# Designing a minibinder against a large polyvalent protein associated domain

The target is the large polyvalent protein associated domain-containing protein from Eubacteriales.

Target sequence, possibly a single domain: MAFQYVDYPQEMKDLLSRIFSDAFMQTHTRFQSFEGFRYSSAVFVNWNSDQLIYNEALLDRFVQESTQFSSWGEMVRTAADQCFQPAACS

Starting binder sequence: SMSRKEVLRFIKETAEEKTKDASPEMQKKAKEIVKKAKSVSLFMALKILIYLAFGPNSEEAINASLNLLN

Predicted starting complex, target first:
Amino acid sequence: MAFQYVDYPQEMKDLLSRIFSDAFMQTHTRFQSFEGFRYSSAVFVNWNSDQLIYNEALLDRFVQESTQFSSWGEMVRTAADQCFQPAACS
Amino acid sequence: SMSRKEVLRFIKETAEEKTKDASPEMQKKAKEIVKKAKSVSLFMALKILIYLAFGPNSEEAINASLNLLN
Repeated sequence: MAFQYVDYPQEMKDLLSRIFSDAFMQTHTRFQSFEGFRYSSAVFVNWNSDQLIYNEALLDRFVQESTQFSSWGEMVRTAADQCFQPAACS
Repeated sequence: SMSRKEVLRFIKETAEEKTKDASPEMQKKAKEIVKKAKSVSLFMALKILIYLAFGPNSEEAINASLNLLN
């Protein structure tokens, strides 16, 4: 299992928080918000710093257990696709 | 909010970092992503950046990003 260490400028964290809107989280997961997801997963340390540390395998497992997705990558891509659709209505 | 120029810079930096130890084939795909991203809308560029930055550090992220551009 490998840890991912990422230097996240605030703009990058803002993008992640943007795609994981409350609506997305409530539709696709058991959480009311991305903040709740982060706290329950216990894999996002230092969220309020310039560095994000997570274990990808642990995150994938948490996603499989708590959301409709098979992996973190699938969850991220789905959220981005829904957030950045031109004139999308569901 | 990020400008188009900033988004393109982050795409280049992220794709290069994600593939610096990867096969020549993956590095070629990463360069293609950077080239094609220069001619897409800001919405598409933001989506590409998110795919690269927050997806797995693997072939999957690169291939999915190319699929968006093709």

All structures and binding effects described here are predicted by computation, not measured.

## The binder's loop and its flanking helices

The first design changes N to Y at position 57 of the starting binder, which is the baseline until a variant outperforms it. This loop asparagine only grazes target Q4 and E56. Tyrosine versus the baseline: equivalent predicted binding. The ring rests against target E56 to little apparent effect, and N57 stays.

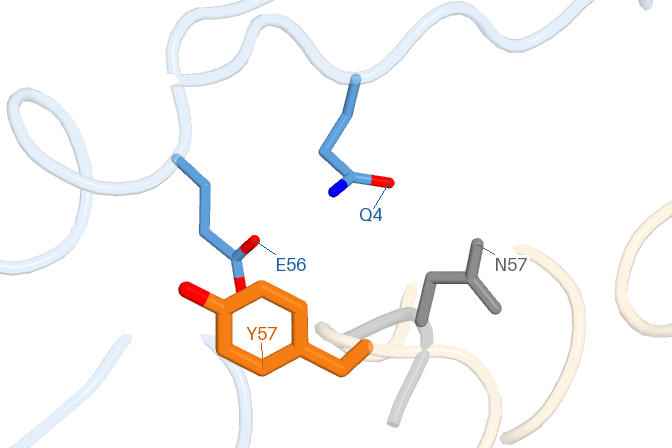
N to Y at position 57 near target Q4 and E56, with the old side chain gray, the new one orange and target residues blue. Only one of the repeated predictions is pictured each time, with dashes for its possible hydrogen bonds; the discussion ignores those that don't recur across predictions.

The next design changes L to Y at position 49 in helix 3, where leucine lies against target M12. By the model's reckoning, this variant is a weaker binder than the baseline. Tyrosine reaches both M12 and L15 of the target, but its larger, more polar ring may suit these nonpolar neighbours less well. L49 stays.

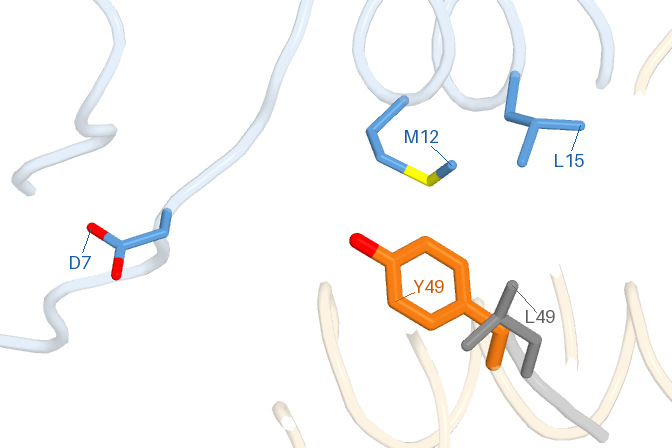
L to Y at position 49, with target D7, M12 and L15.

In helix 4, binder E60 lies along target R77 and forms a salt bridge with it. Introduce E to Q at position 60 and what you get is no real shift in predicted binding. The neutral glutamine scarcely reaches the arginine, suggesting that this salt bridge contributes little. E60 is retained.

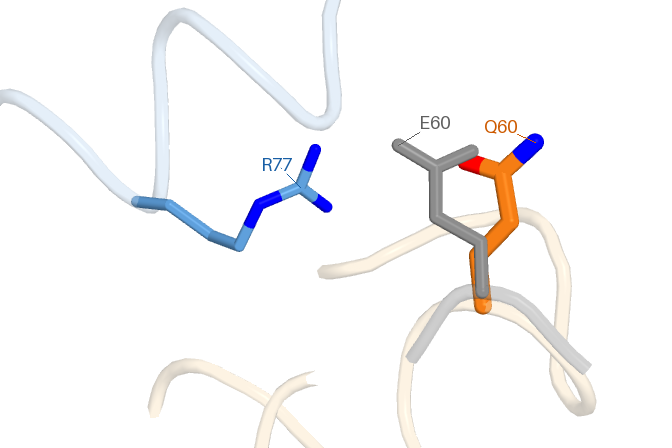
E to Q at position 60, with target R77.

## The target-facing side of helix 3

Binder F54 sits among target Y8, M12, L16 and V76, with a backbone hydrogen bond to W72. F to R at position 54 versus the baseline: far weaker predicted binding. The model cannot place this variant with confidence, so its contacts are unknown. A charge is probably poorly tolerated in such a hydrophobic pocket, and F54 stays.

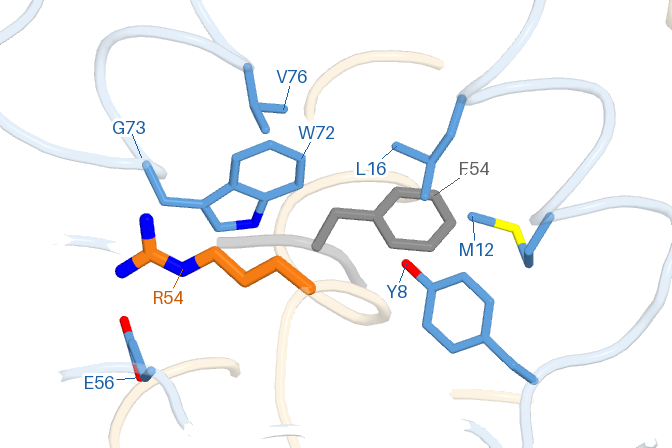
F to R at position 54, with target residues including Y8, M12, L16, W72 and V76.

Another design changes K to Y at position 47, where lysine rests against target D81 in a salt bridge. By the model's reckoning, the variant binds more weakly than the baseline. Tyrosine touches target A80, D81, F84 and Q85 and hydrogen-bonds to D81, but the wider contact apparently cannot replace the charge pair. The change is dropped.

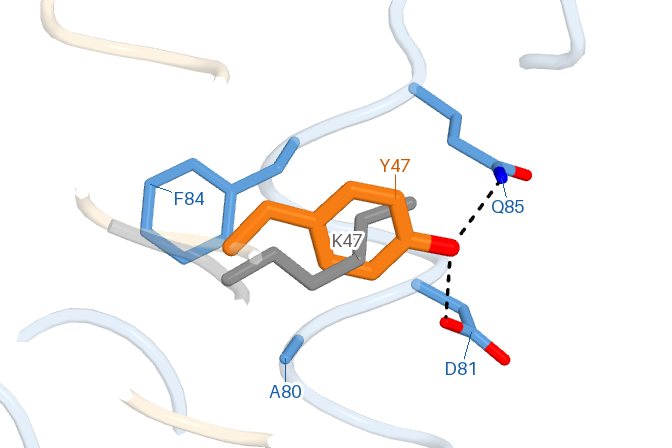
K to Y at position 47, with target A80, D81, F84 and Q85.

Binder Y51 lies across target R77 and A80 and hydrogen-bonds to D81. Introduce Y to R at position 51 and predicted binding hardly shifts. Arginine still contacts target R77 and forms a salt bridge with D81, so one polar link plausibly substitutes for another. The baseline keeps Y51.

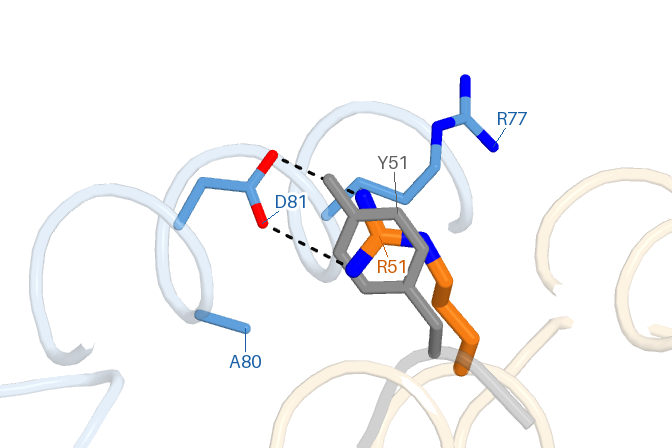
Y to R at position 51, with target R77, A80 and D81.

The following design changes F to D at position 54, replacing the ring that nestles among target Y8, M12, L16 and V76. Aspartate versus the baseline: much weaker computed binding. Of those contacts only V76 survives, and a new salt bridge with target R77 seems poor compensation for vacating the pocket. F54 remains.

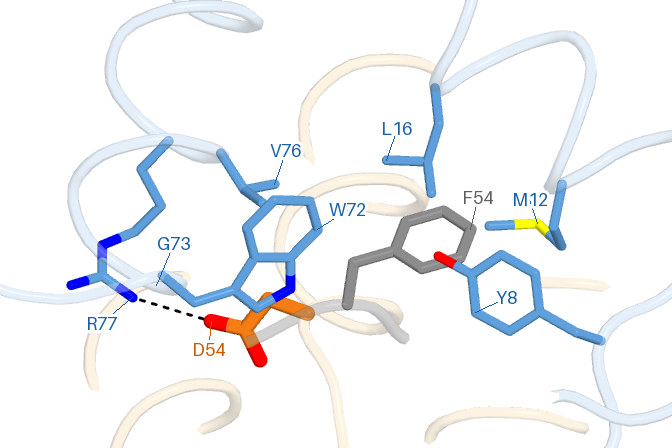
F to D at position 54, with target residues including Y8, M12, L16, V76 and R77.

Binder L46 contacts target L15 and F84. By the model's reckoning, a variant with L to I at position 46 is about as good a binder as the baseline. Isoleucine meets the same residues, and its similar size and hydrophobicity appear sufficient in this setting. Leucine is kept.

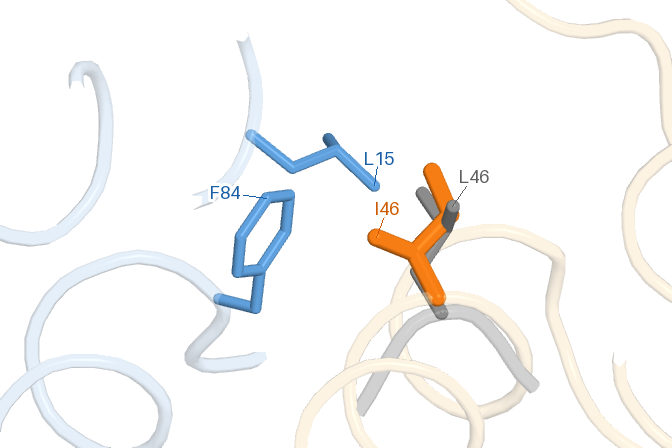
L to I at position 46, with target L15 and F84.

At binder position 51, the tyrosine ring contacts target R77 and A80, and its hydroxyl can donate a hydrogen bond to D81. Introduce Y to F at position 51 and what you get is a decline in predicted binding. Phenylalanine preserves the packing but loses the hydrogen bond. Since arginine is tolerated here, a polar link to target D81 is probably what matters. Y51 stays.

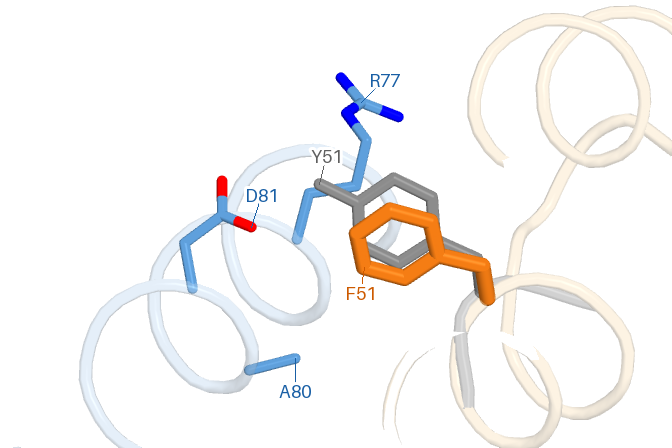
Y to F at position 51, with target R77, A80 and D81.

## Helix 3 and the turn beyond it

The next design changes G to M at position 55, a loop glycine that just brushes target Y54. Methionine versus the baseline: stronger predicted binding. The new side chain lies against target R77, while binder P56 gains contact with target E56 and W72. This added packing seems to outweigh the loss of the salt bridge between binder E60 and target R77. The design becomes the baseline.

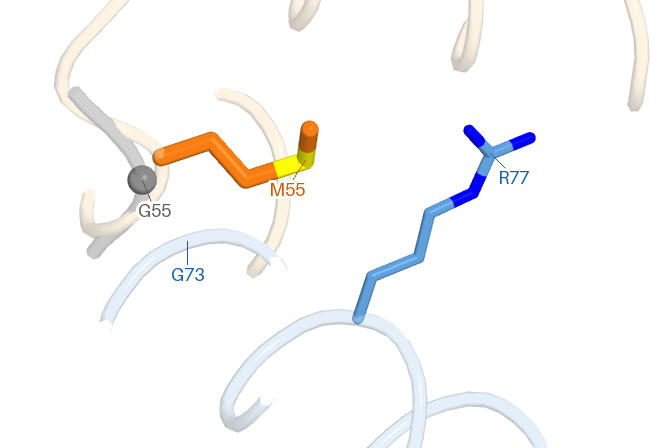
G to M at position 55, with target G73 and R77.

In this baseline, binder K47 touches target A80 and F84 and pairs with D81. By the model's reckoning, K to R at position 47 makes a stronger binder. Arginine keeps the salt bridge and rests against target D81 and F84. Unlike tyrosine it preserves the positive charge, and its broad guanidinium group may engage the aspartate better than lysine does. R47 joins M55 in the baseline.

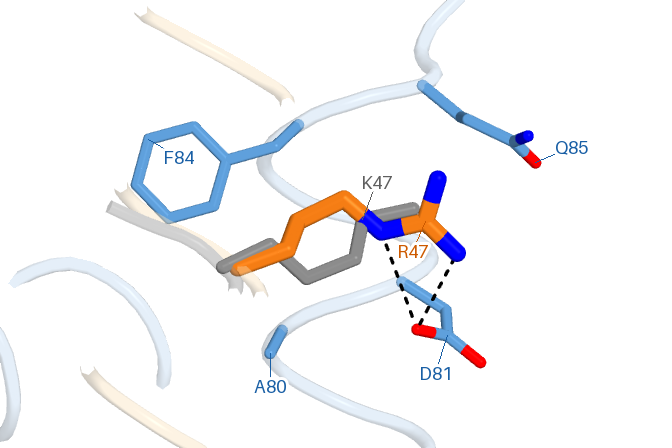
K to R at position 47, with target A80, D81, F84 and Q85.

Binder F54 still occupies the pocket lined by target Y8, M12, L16 and V76. Introduce F to L at position 54 and the prediction is a steep decline in binding. Leucine retains target Y8, L16 and the backbone hydrogen bond to W72, but loses M12 and V76. Hydrophobicity alone appears insufficient without the ring's size and shape, and F54 is kept.

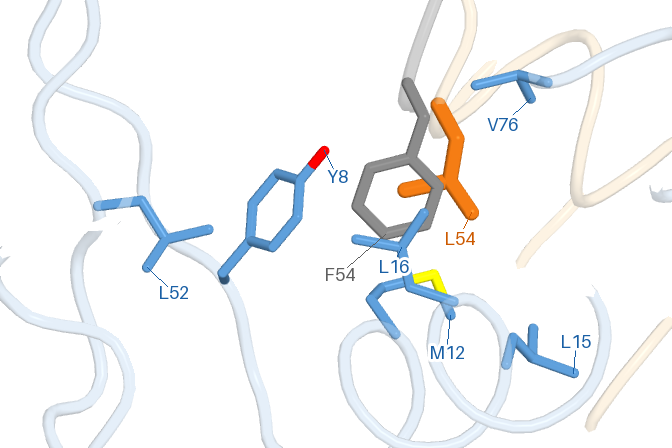
F to L at position 54, with target Y8, M12, L15, L16, L52 and V76.

Binder I50 presses against target L15, I19, A80 and F84. I to A at position 50 versus the baseline: stronger predicted binding. Alanine only skims target L15, I19, V76 and A80, so its own contacts do not explain the gain. Elsewhere, binder F10 gains target E11, binder Y51 gains target A80, and target L15 trades contact with binder L46 for binder F54. The smaller side chain may let its neighbours settle more favorably. A50 is carried forward with R47 and M55.

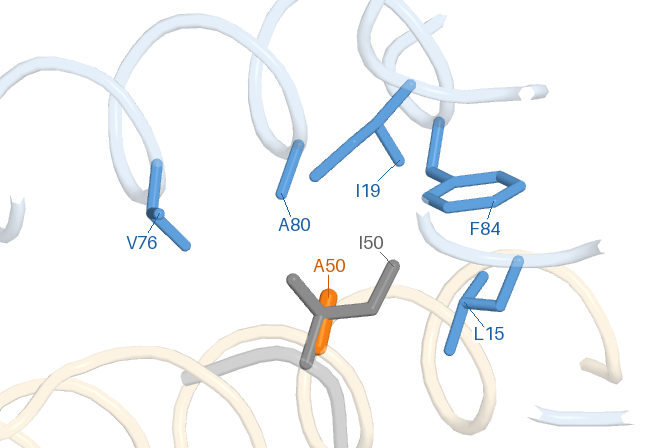
I to A at position 50, with target L15, I19, V76, A80 and F84.

## Around target F84 and across to the loop

The next design changes F to Y at position 43, a helix 3 residue that leans on target F84. By the model's reckoning, this variant is a weaker binder than the baseline. Tyrosine makes only glancing contact with target R18, F84 and Q85, perhaps because accommodating the hydroxyl displaces the ring. F43 stays.

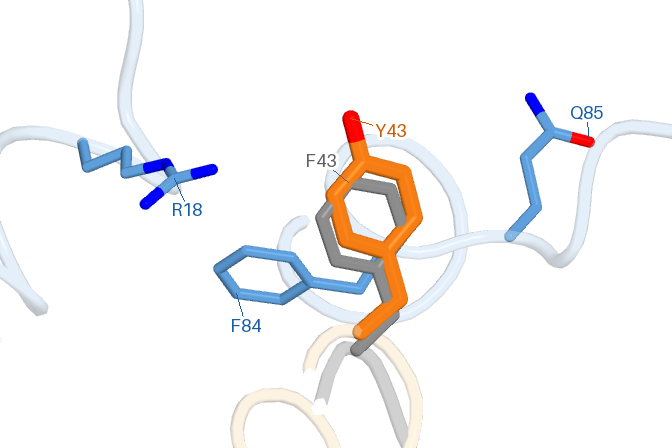
F to Y at position 43, with target R18, F84 and Q85.

Binder L46 now rests on target F84 alone. Introduce L to E at position 46 and what you get is a sharp decline in predicted binding. Glutamate still touches target F84 and forms a salt bridge with R18, but binder F54 loses target V6 and L52, and binder P56 loses target Q4. A charge beside this nonpolar patch may be costly and may shift the whole binder. L46 stays.

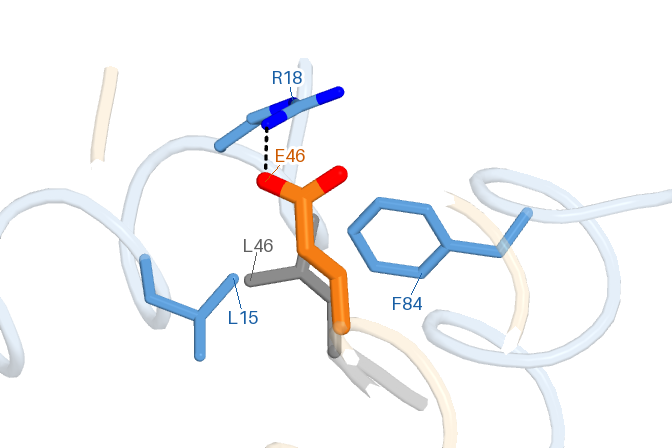
L to E at position 46, with target L15, R18 and F84.

L to I at position 46 is now applied to the current baseline, replacing the leucine beside target F84. Isoleucine versus this baseline: weaker predicted binding. It touches both L15 and F84 of the target, so the contacts do not explain the decline. The same change is neutral in the starting binder, suggesting that one or more of the adopted changes make this position sensitive to shape. Leucine is retained.

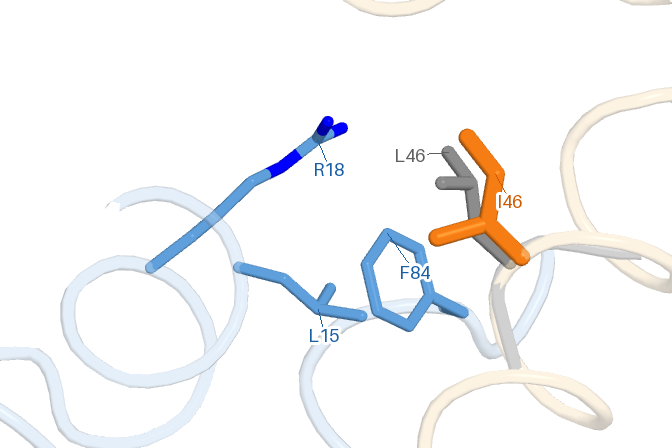
L to I at position 46, with target L15, R18 and F84.

In the loop, binder P56 sits against target Q4, E56 and W72. By the model's reckoning, P to N at position 56 gives a weaker binder than the baseline. Asparagine touches target Y54 and E56 and hydrogen-bonds to that tyrosine. However, binder M55 loses target R77, and binder F54 loses target V6 and L52. Proline's rigidity probably helps position its neighbours, and P56 stays.

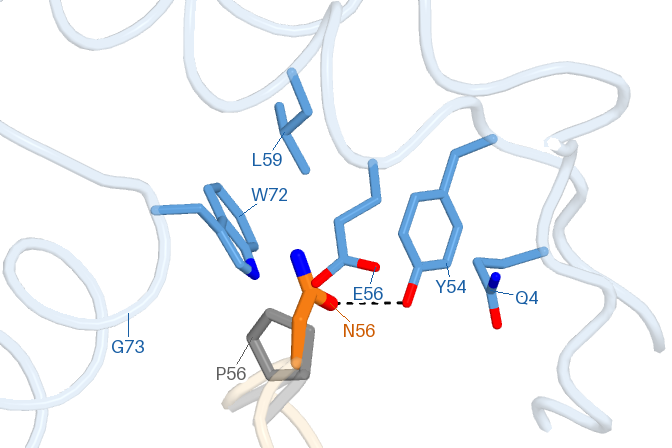
P to N at position 56, with target residues including Q4, Y54, E56 and W72.

Another design changes L to V at position 46, where leucine contacts target F84. Introduce valine and the result is a large decline in predicted binding. Valine touches target L15 and F84, but binder F10, F43 and F54 lose target E11, F84 and V6, respectively. Like isoleucine, valine branches close to the backbone, and being shorter as well, it may disturb the seating of the helix further. L46 is kept.

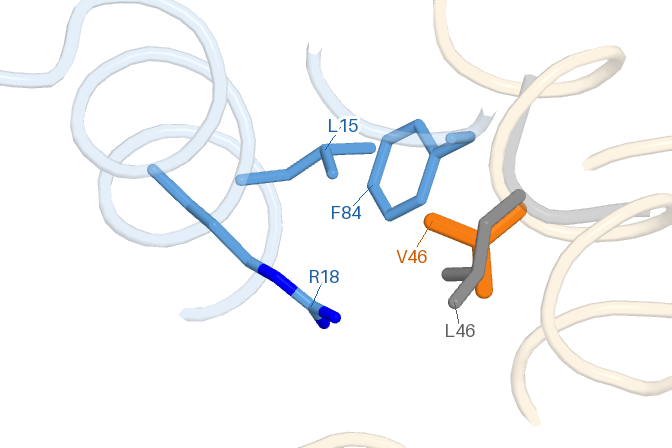
L to V at position 46, with target L15, R18 and F84.

## The interface as a whole

The best design combines K to R at position 47, I to A at position 50 and G to M at position 55. It is predicted to bind far better than the starting binder, and its interface is modelled with confidence.

Final binder sequence: SMSRKEVLRFIKETAEEKTKDASPEMQKKAKEIVKKAKSVSLFMALRILAYLAFMPNSEEAINASLNLLN

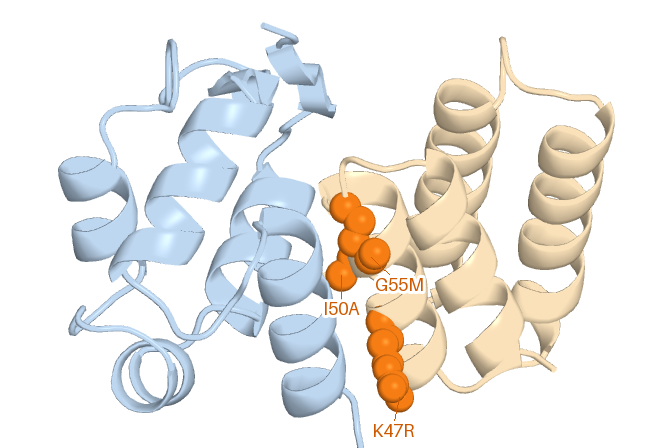
The final complex, with the target pale blue, the binder pale orange and the side chains that differ from the start as orange spheres.

The predictions favor an interface built on helix 3 and the following loop. Its anchor is phenylalanine at position 54, surrounded by target V6, Y8, M12, L15, L16, L52 and V76. Target D81 is best served by a positive charge at position 47, preferably arginine, together with a polar partner at position 51, such as tyrosine or arginine.

Around these contacts, the predictions favor nonpolar side chains of particular shapes: phenylalanine at 43 and leucine at 46 against target F84, leucine at 49 against target M12 and L15, and a small alanine at 50. In the loop, they favor methionine at 55 against target V76 and R77, followed by proline at 56.

They argue against charged or smaller residues at 54, against glutamate or β-branched residues at 46 in the final setting, against tyrosine at 43, 47 or 49, and against removing the hydroxyl at 51. On this target, a new salt bridge or hydrogen bond is not expected to repay the loss of well-fitted hydrophobic packing.